# Designing a minibinder against methylated-DNA--protein-cysteine methyltransferase

The target was methylated-DNA--protein-cysteine methyltransferase from unclassified Candidatus Bathyarchaeota.

Target sequence: MRVRGARISYYDSPVGRFWFAFNRKGVFAASLRDRATFLSWLAARGVEASPRPAGMPGQLEAELDAYFSGQPVEFEAPIWFAWGTDFQRAVWEVVRSIPYGQTRSYSWVAERVGRPRACRAVGAALKANPILLLVPCHRVVRADGSLGGFSPGLEVKEWLLRHEGALQGQRQRSQGRMGRR

Starting binder sequence: MTEAERRIRRYARELRELARRVPEPSPRRFALAAAEYYGRSYGRRRPPGISEEEMERLARADLAFMRGYVPR

The two are predicted to dock like this:
């Protein structure tokens, strides 16, 4: 089904400007890419939205304000998945259940979606996450505690986790550090 | 301008200068974006829900975090 009535808005944060796409059903895309890239990404998927930002949905704005102020927010603003395979959507729904300030491993997610040996496929599904932050893929890390991957950059992933208190206040340093920690 | 806002702007300038010494492109872009965010004159238009005190704490923490990306 085609996405109808798409509007965009943005939220400025310490990790960059988030762009959101939404309609009457809720938010269906969120990204830290610039506006032109975001609009092109939407257009490639058959979604045309005015480049002029609309007002931020009020519930989402209040939740973002609370989140970036350090409050343990569980986002309740409506979202919906305009895209994704059954497997991808199952992964994104499991990830949505990870509480603020906590992390889970890729293997934990794989087990929850009924595919315990599919850790690499889970990683690919998380890379394809269409709704950054609201589907909190940054909360999925390697079993040894190292960050793994993150499309907006590992600096952003670490920032979000530290902000949520999920890294126990430990500093992440050194370019030589392996993907273990 | 308050004392806290003055300090936040100082942290933003330090972030911008530090970014010039960050060799990897991704953390360098992050430092520059953070510097721009903290360096804006928000006055009455402060980003919603983030107090001046919280903004200062975040800026100071980001500066400390980014120092780890500068070669010794």
């Amino acid at each position: 089904m085609r996405v109808r009535g798409a509007r965009i808005s943005y939220y400025d944060s310490p990790v960059g400007r988030f762009w959101f796409a939404f309609n009457r059903k809720g938010v269906f895309a969120a990204s830290l890419r610039d506006r032109a890239t975001f609009l092109s990404w939407l257009a490639a998927r058959g979604v045309e939205a005015s480049p002029r930002p609309a007002g931020m949905p009020g519930q989402l704005e209040a939740e973002l304000d609370a989140y970036f102020s350090g409050q343990p927010v569980e986002f309740e603003a409506p979202i919906w998945f305009a895209w994704g395979t059954d497997f991808q959507r199952a992964v994104w729904e499991v990830v949505r259940s990870i509480p603020y300030g906590q992390t889970r491993s890729y293997s934990w997610v794989a087990e929850r979606v009924g595919r315990p040996r599919a850790c690499r496929a889970v990683g690919a599904a998380l890379k394809a996450n269409p709704i950054l932050l609201l589907v909190p893929c940054h909360r999925v890390v390697r079993a040894d505690g190292s960050l793994g991957g993150f499309s907006p950059g590992l600096e952003v992933k670490e920032w979000l986790l530290r902000h949520e208190g999920a890294l126990q206040g430990q500093r992440q340093r050194s370019q030589g550090r392996m993907g273990r920690r | 301008m308050t004392e806290a806002e003055r300090r936040i702007r100082r942290y933003a300038r330090e972030l911008r200068e530090l970014a010039r010494r960050v060799p990897e492109p991704s953390p360098r872009r992050f430092a520059l974006a953070a510097a721009e965010y903290y360096g804006r004159s928000y006055g009455r238009r402060r980003p919603p829900g983030i107090s001046e005190e919280e903004m200062e704490r975040l800026a100071r923490a980001d500066l400390a975090f980014m120092r780890g990306y500068v070669p010794r």

Every structure and binding outcome described here was predicted by computation, not measured.

## Binder helices 2 and 3 and the loop between them

The first mutant changed binder tyrosine 38 to phenylalanine and glycine 68 to glutamate. It was predicted to be less able to bind than the starting design, which served as the baseline, meaning the best design so far. Neither could be placed reliably on the target, so contacts offered no explanation.

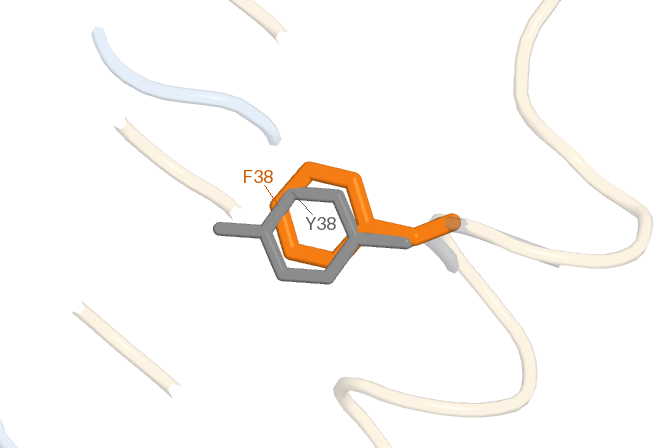
Tyrosine 38 to phenylalanine, with the old binder laid onto the new pose and no target residue near enough to draw; close-ups show old side chains in gray, new ones in orange and target residues in blue. Only one of the repeated predictions is pictured each time, with dashes for its possible hydrogen bonds; a bond that most other predictions lack is treated as absent in the text.

Against the same baseline, changing arginine 40 to alanine and isoleucine 50 to lysine lowered predicted affinity. Helix 2 lost a positive charge and the following loop gained one, but the binder's position remained uncertain.

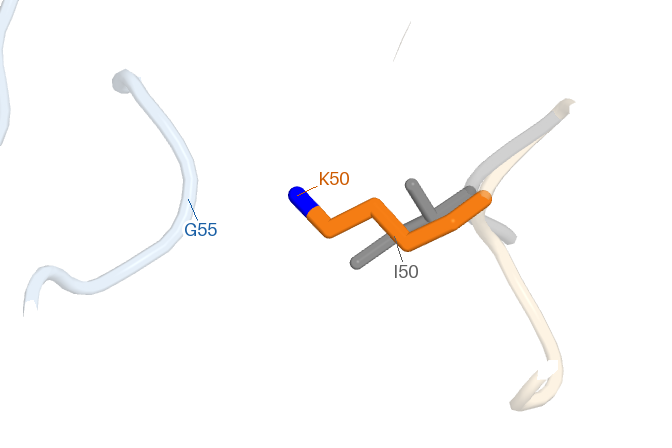
Isoleucine 50 to lysine near target Gly55, with the old binder laid onto the new pose.

With serine 26 to histidine and tyrosine 37 to histidine, modelled binding deteriorated. Both changes lay in helix 2, and without a dependable pose neither could be blamed.

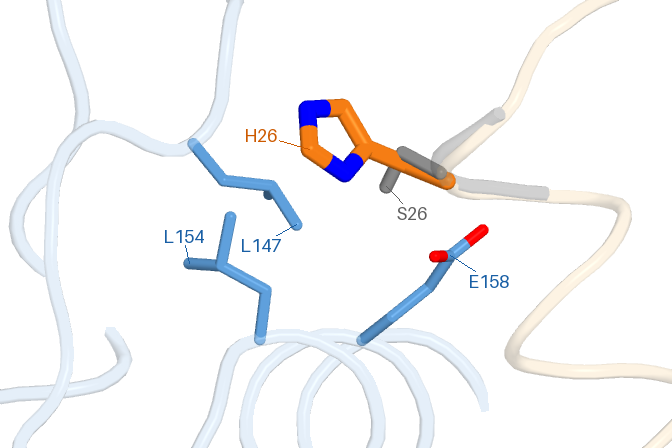
Serine 26 to histidine near target Leu147, Leu154 and Glu158, with the old binder overlaid on the new pose.

Changing glutamate 54 to phenylalanine and tyrosine 69 to leucine was likely a setback. Helix 3 became more hydrophobic without finding a definite place on the target.

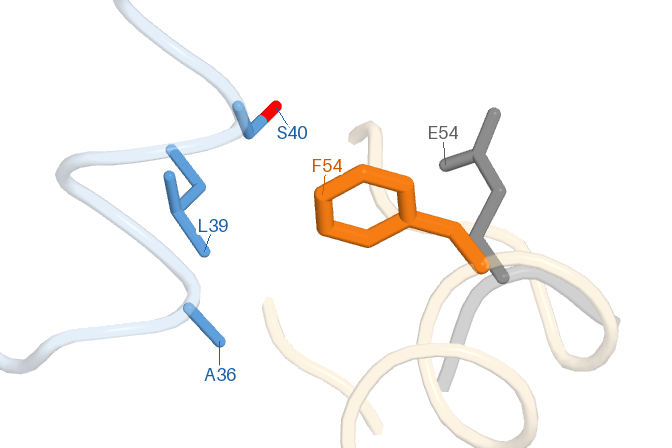
Glutamate 54 to phenylalanine near target Ala36, Leu39 and Ser40, with the old binder overlaid on the new pose.

Introduced into the baseline, proline 27 to arginine and proline 48 to tyrosine produced a loss in predicted binding. Replacing prolines may have loosened the start of helix 2 and the loop after it, but there were no trustworthy contacts to check.

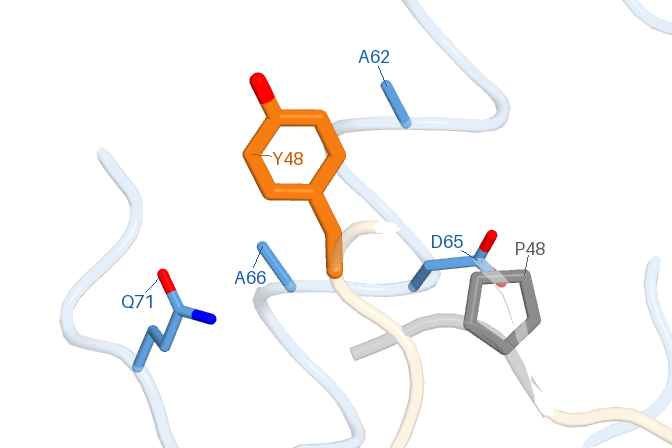
Proline 48 to tyrosine near target Ala62, Asp65, Ala66 and Gln71, with the old binder overlaid on the new pose.

The mutant with isoleucine 50 to leucine and phenylalanine 65 to valine was expected to bind less well. It reshaped a loop side chain and shrank another in helix 3, leaving the binding site unresolved.

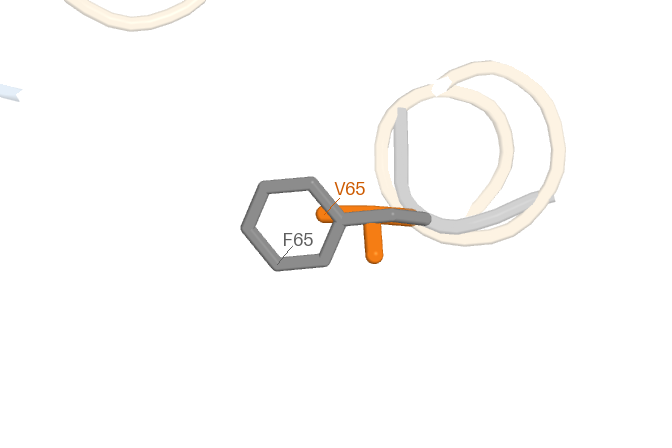
Phenylalanine 65 to valine, with the old binder overlaid on the new pose and no target residue in range.

Changing tyrosine 37 to asparagine alone lowered computed affinity. Asparagine suits helices poorly, which may have mattered in helix 2, though the uncertain pose left the cause open.

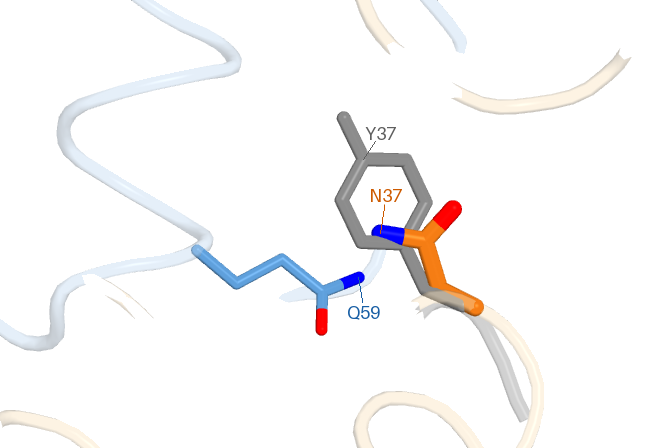
Tyrosine 37 to asparagine near target Gln59, with the old binder overlaid on the new pose.

With isoleucine 50 to phenylalanine and glutamate 54 to tyrosine, predicted binding deteriorated. Aromatic rings can bury a broad surface, but adding them to the loop and helix 3 yielded no convincing interface.

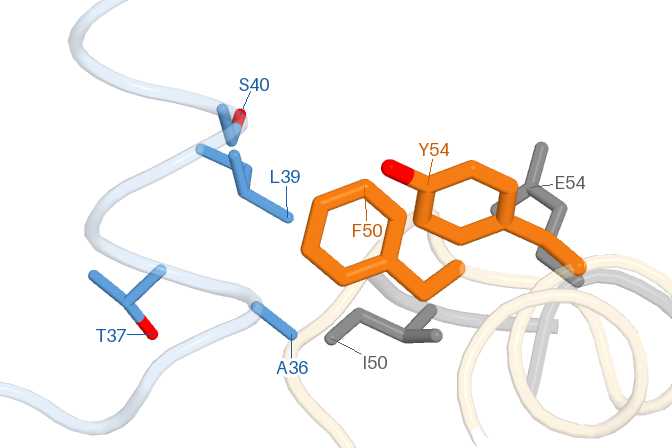
Isoleucine 50 to phenylalanine and glutamate 54 to tyrosine near target Ala36, Thr37, Leu39 and Ser40, with the old binder overlaid on the new pose.

Changing serine 26 to glutamate was probably a step backward. Serine often caps the start of a helix and may have done so in helix 2, but no reliable contacts accounted for the result. The starting design remained the baseline.

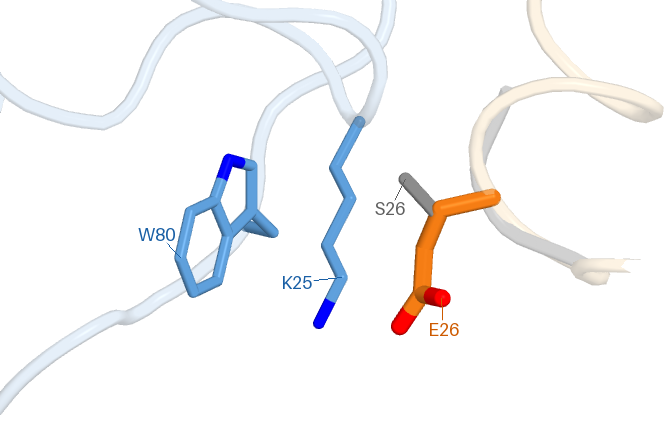
Serine 26 to glutamate near target Lys25 and Trp80, with the old binder overlaid on the new pose.

## The binder's loops and the early turns of helix 2

Introduced together, glutamate 24 to aspartate and proline 47 to arginine produced a large gain in predicted binding. The previously unplaced binder now took a well-defined pose. Of these loop residues, Asp24 made no consistent contact, whereas Arg47 lay against target Tyr11 and Glu61 and formed salt bridges with Glu61 and Asp65. A long, positive side chain suits such an acidic helix face, making Arg47 the more plausible cause, although neither change was tried alone. Both were carried into the new baseline.

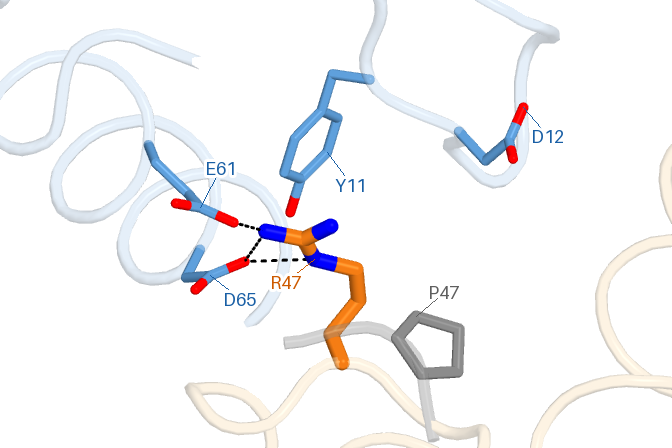
Proline 47 to arginine, with target Tyr11, Asp12, Glu61 and Asp65.

The phenylalanine 30 to leucine mutant was predicted to be far better able to bind. In helix 2, Phe30 had rested against target Val15, Glu155, Val156 and Trp159, while Leu30 kept only Val15 and Glu155. Elsewhere, binder Ile50 gained contact with target Phe68, and binder Asp62 replaced Leu58 against target Trp159. The smaller hydrophobic side chain may have let the rest of the binder settle more comfortably. This mutant became the baseline.

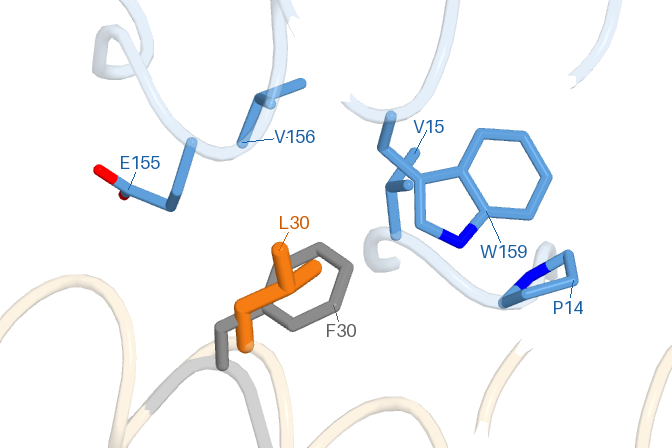
Phenylalanine 30 to leucine, with target Pro14, Val15, Glu155, Val156 and Trp159.

Against that baseline, arginine 47 to glutamate sharply lowered predicted affinity. The packing on target Tyr11 and Glu61 and the salt bridges to Glu61 and Asp65 disappeared, and binder Glu47 found no lasting partner. The acidic patch probably repelled it, supporting the view that a positive charge mattered here. Arg47 was kept.

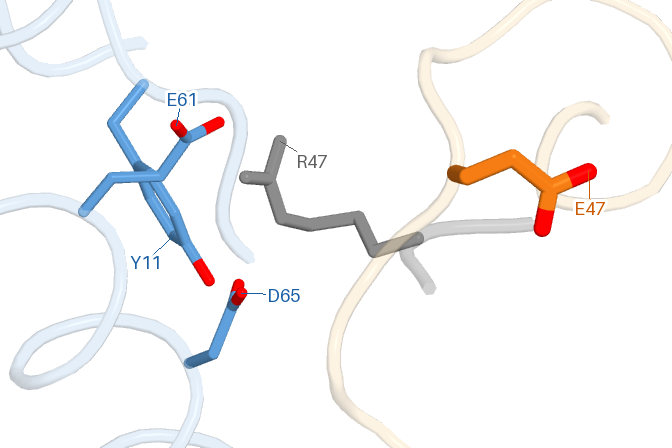
Arginine 47 to glutamate, with target Tyr11, Glu61 and Asp65.

## Around target Pro14 and Phe68

With binder tyrosine 37 to glutamine, modelled binding deteriorated greatly. The tyrosine had extended from helix 2 across target Asp12, Ser13 and Pro14, whereas the mutant could not be placed with confidence. Aromatic rings pack well against proline and backbone, and a flexible amide probably could not supply that flat surface.

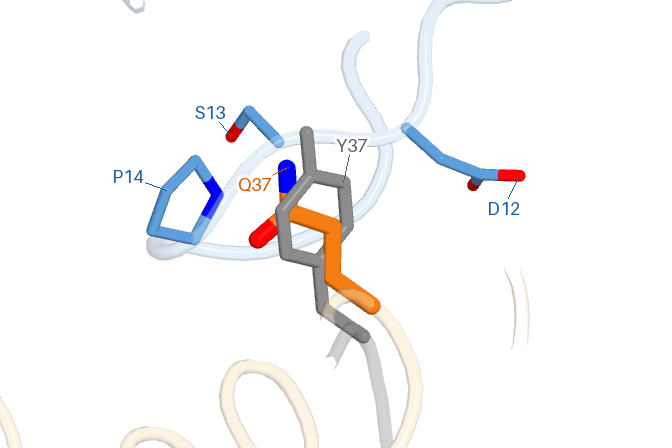
Tyrosine 37 to glutamine, with target Asp12, Ser13 and Pro14.

Changing alanine 34 to tyrosine and isoleucine 50 to glutamine was likely a major setback. Binder Ala34, in helix 2, had made a backbone-to-backbone hydrogen bond with target Pro14, and Ile50 had nestled against target Asp65, Phe68 and Ser69. The mutant had no reliable pose. Tyrosine may have crowded the close approach to Pro14, or glutamine may have been too polar for Phe68, but the effects were not separated.

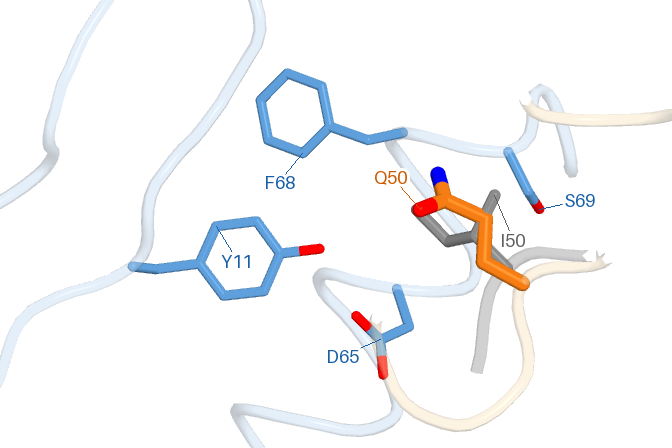
Isoleucine 50 to glutamine near target Tyr11, Asp65, Phe68 and Ser69, with the mutant laid onto the earlier design's pose.

Introduced into the baseline, alanine 34 to arginine and leucine 58 to valine produced a large loss in computed binding. The pose that had held binder Ala34 against target Pro14, and Leu58 of helix 3 against target Phe68, gave way to an uncertain one. Both bulky replacements at position 34 were consistent with a lack of room there. Each came with another change, however, and here the shorter valine might have failed to reach Phe68.

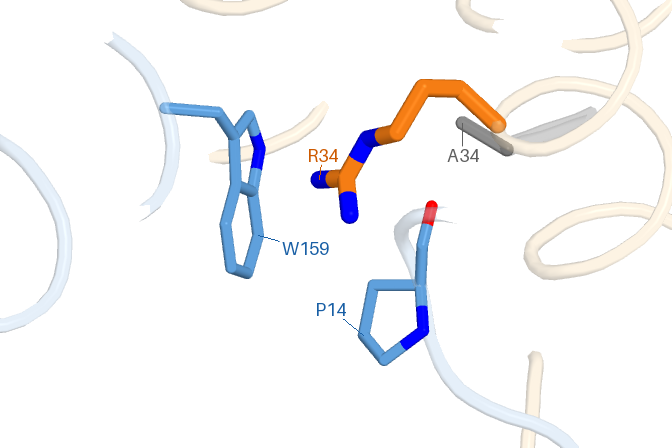
Alanine 34 to arginine, with target Pro14 and Trp159.

## The target helices bearing Asp65 and Glu155

The mutant with isoleucine 50 to threonine and tyrosine 69 to glutamate was predicted to be far less able to bind. Binder Thr50 kept target Ser69 but lost Asp65 and Phe68, and binder Leu58 shifted from Phe68 to Ser69. In helix 3, Tyr69 had leaned on target Glu155 and hydrogen-bonded to Glu158. Its replacement put a negative charge beside Glu158, while forming a salt bridge with target Arg173. Poorer hydrophobic packing, repulsion or both probably outweighed that bridge.

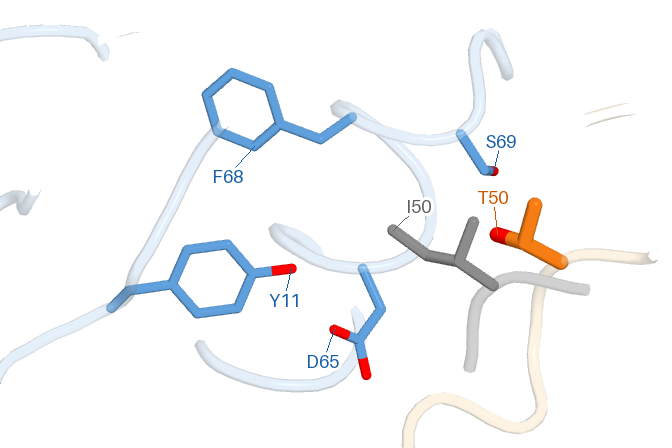
Isoleucine 50 to threonine, with target Tyr11, Asp65, Phe68 and Ser69.

Relative to the baseline, glycine 49 to lysine lowered expected affinity. Binder Gly49 had only grazed target Asp65, and the lysine made no stable contact despite its complementary charge. Binder Ile50 also lost target Asp65, and Leu58 lost target Phe68. The loop may have needed glycine's backbone freedom to position these residues.

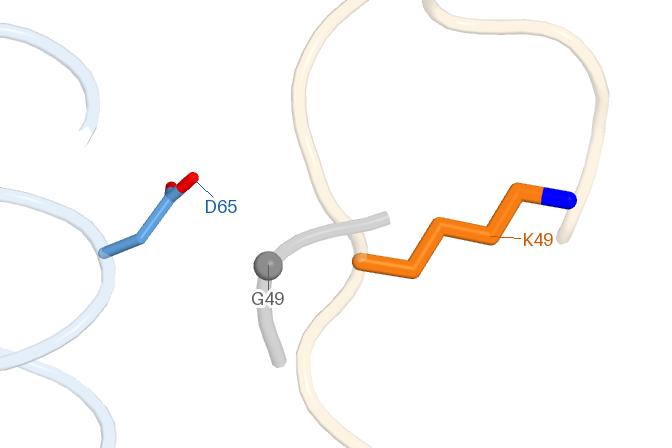
Glycine 49 to lysine, with target Asp65.

Changing leucine 30 to isoleucine was likely a large setback. Ile30 retained target Val15 and Glu155 and added Val156, but binder Ile50 and Leu58 both came off target Phe68, with Leu58 moving to Ser69. Phenylalanine at position 30 had also touched Val156 while Ile50 missed Phe68. Either a large ring or a branch near the backbone may therefore have shifted the binder enough to disturb distant packing. Leu30 was kept.

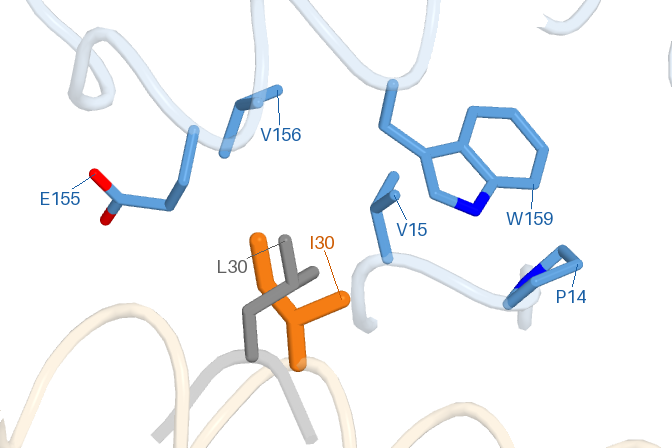
Leucine 30 to isoleucine, with target Pro14, Val15, Glu155, Val156 and Trp159.

## The whole interface

The best design carried glutamate 24 to aspartate, phenylalanine 30 to leucine and proline 47 to arginine. It had a confidently modelled interface and was predicted to bind far better than the starting design.

Final binder sequence: MTEAERRIRRYARELRELARRVPDPSPRRLALAAAEYYGRSYGRRRRPGISEEEMERLARADLAFMRGYVPR

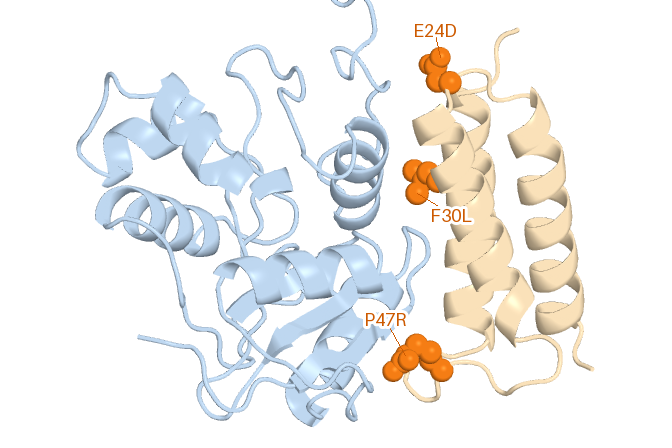
The final complex, with the target in pale blue, the binder in pale orange and side chains that differ from the start as orange spheres.

In the binder's loop, the predictions favored arginine at 47, facing target Glu61 and Asp65, and glycine at 49. In helix 2 they favored leucine at 30, against target Val15 and Glu155, and the aromatic tyrosine at 37, over target Asp12 to Pro14. Paired changes suggested, less firmly, a small residue at 34, hydrophobic side chains at 50 and 58 that reach target Phe68, and tyrosine at 69 beside target Glu155 and Glu158.

Other contacts were not tested in this pose. In helix 2, Ser26 and Pro27 met target Glu155, Tyr38 lay on target Pro14, and Arg40 formed a salt bridge with target Asp12 despite the target's nearby Arg17. In helix 3, Glu54 touched target Ser69, Asp62 hydrogen-bonded to target Trp159, and Phe65 sat against target Glu158, Trp159 and Arg162.

The predictions argued against a negative charge at 47, phenylalanine or isoleucine at 30, glutamine at 37 and lysine at 49, and more tentatively against bulk at 34, polar residues at 50 and an acid at 69. Overall, they favored side chains that let the binder hold the acidic patch, Pro14 and Phe68 at once, even at the cost of a local contact.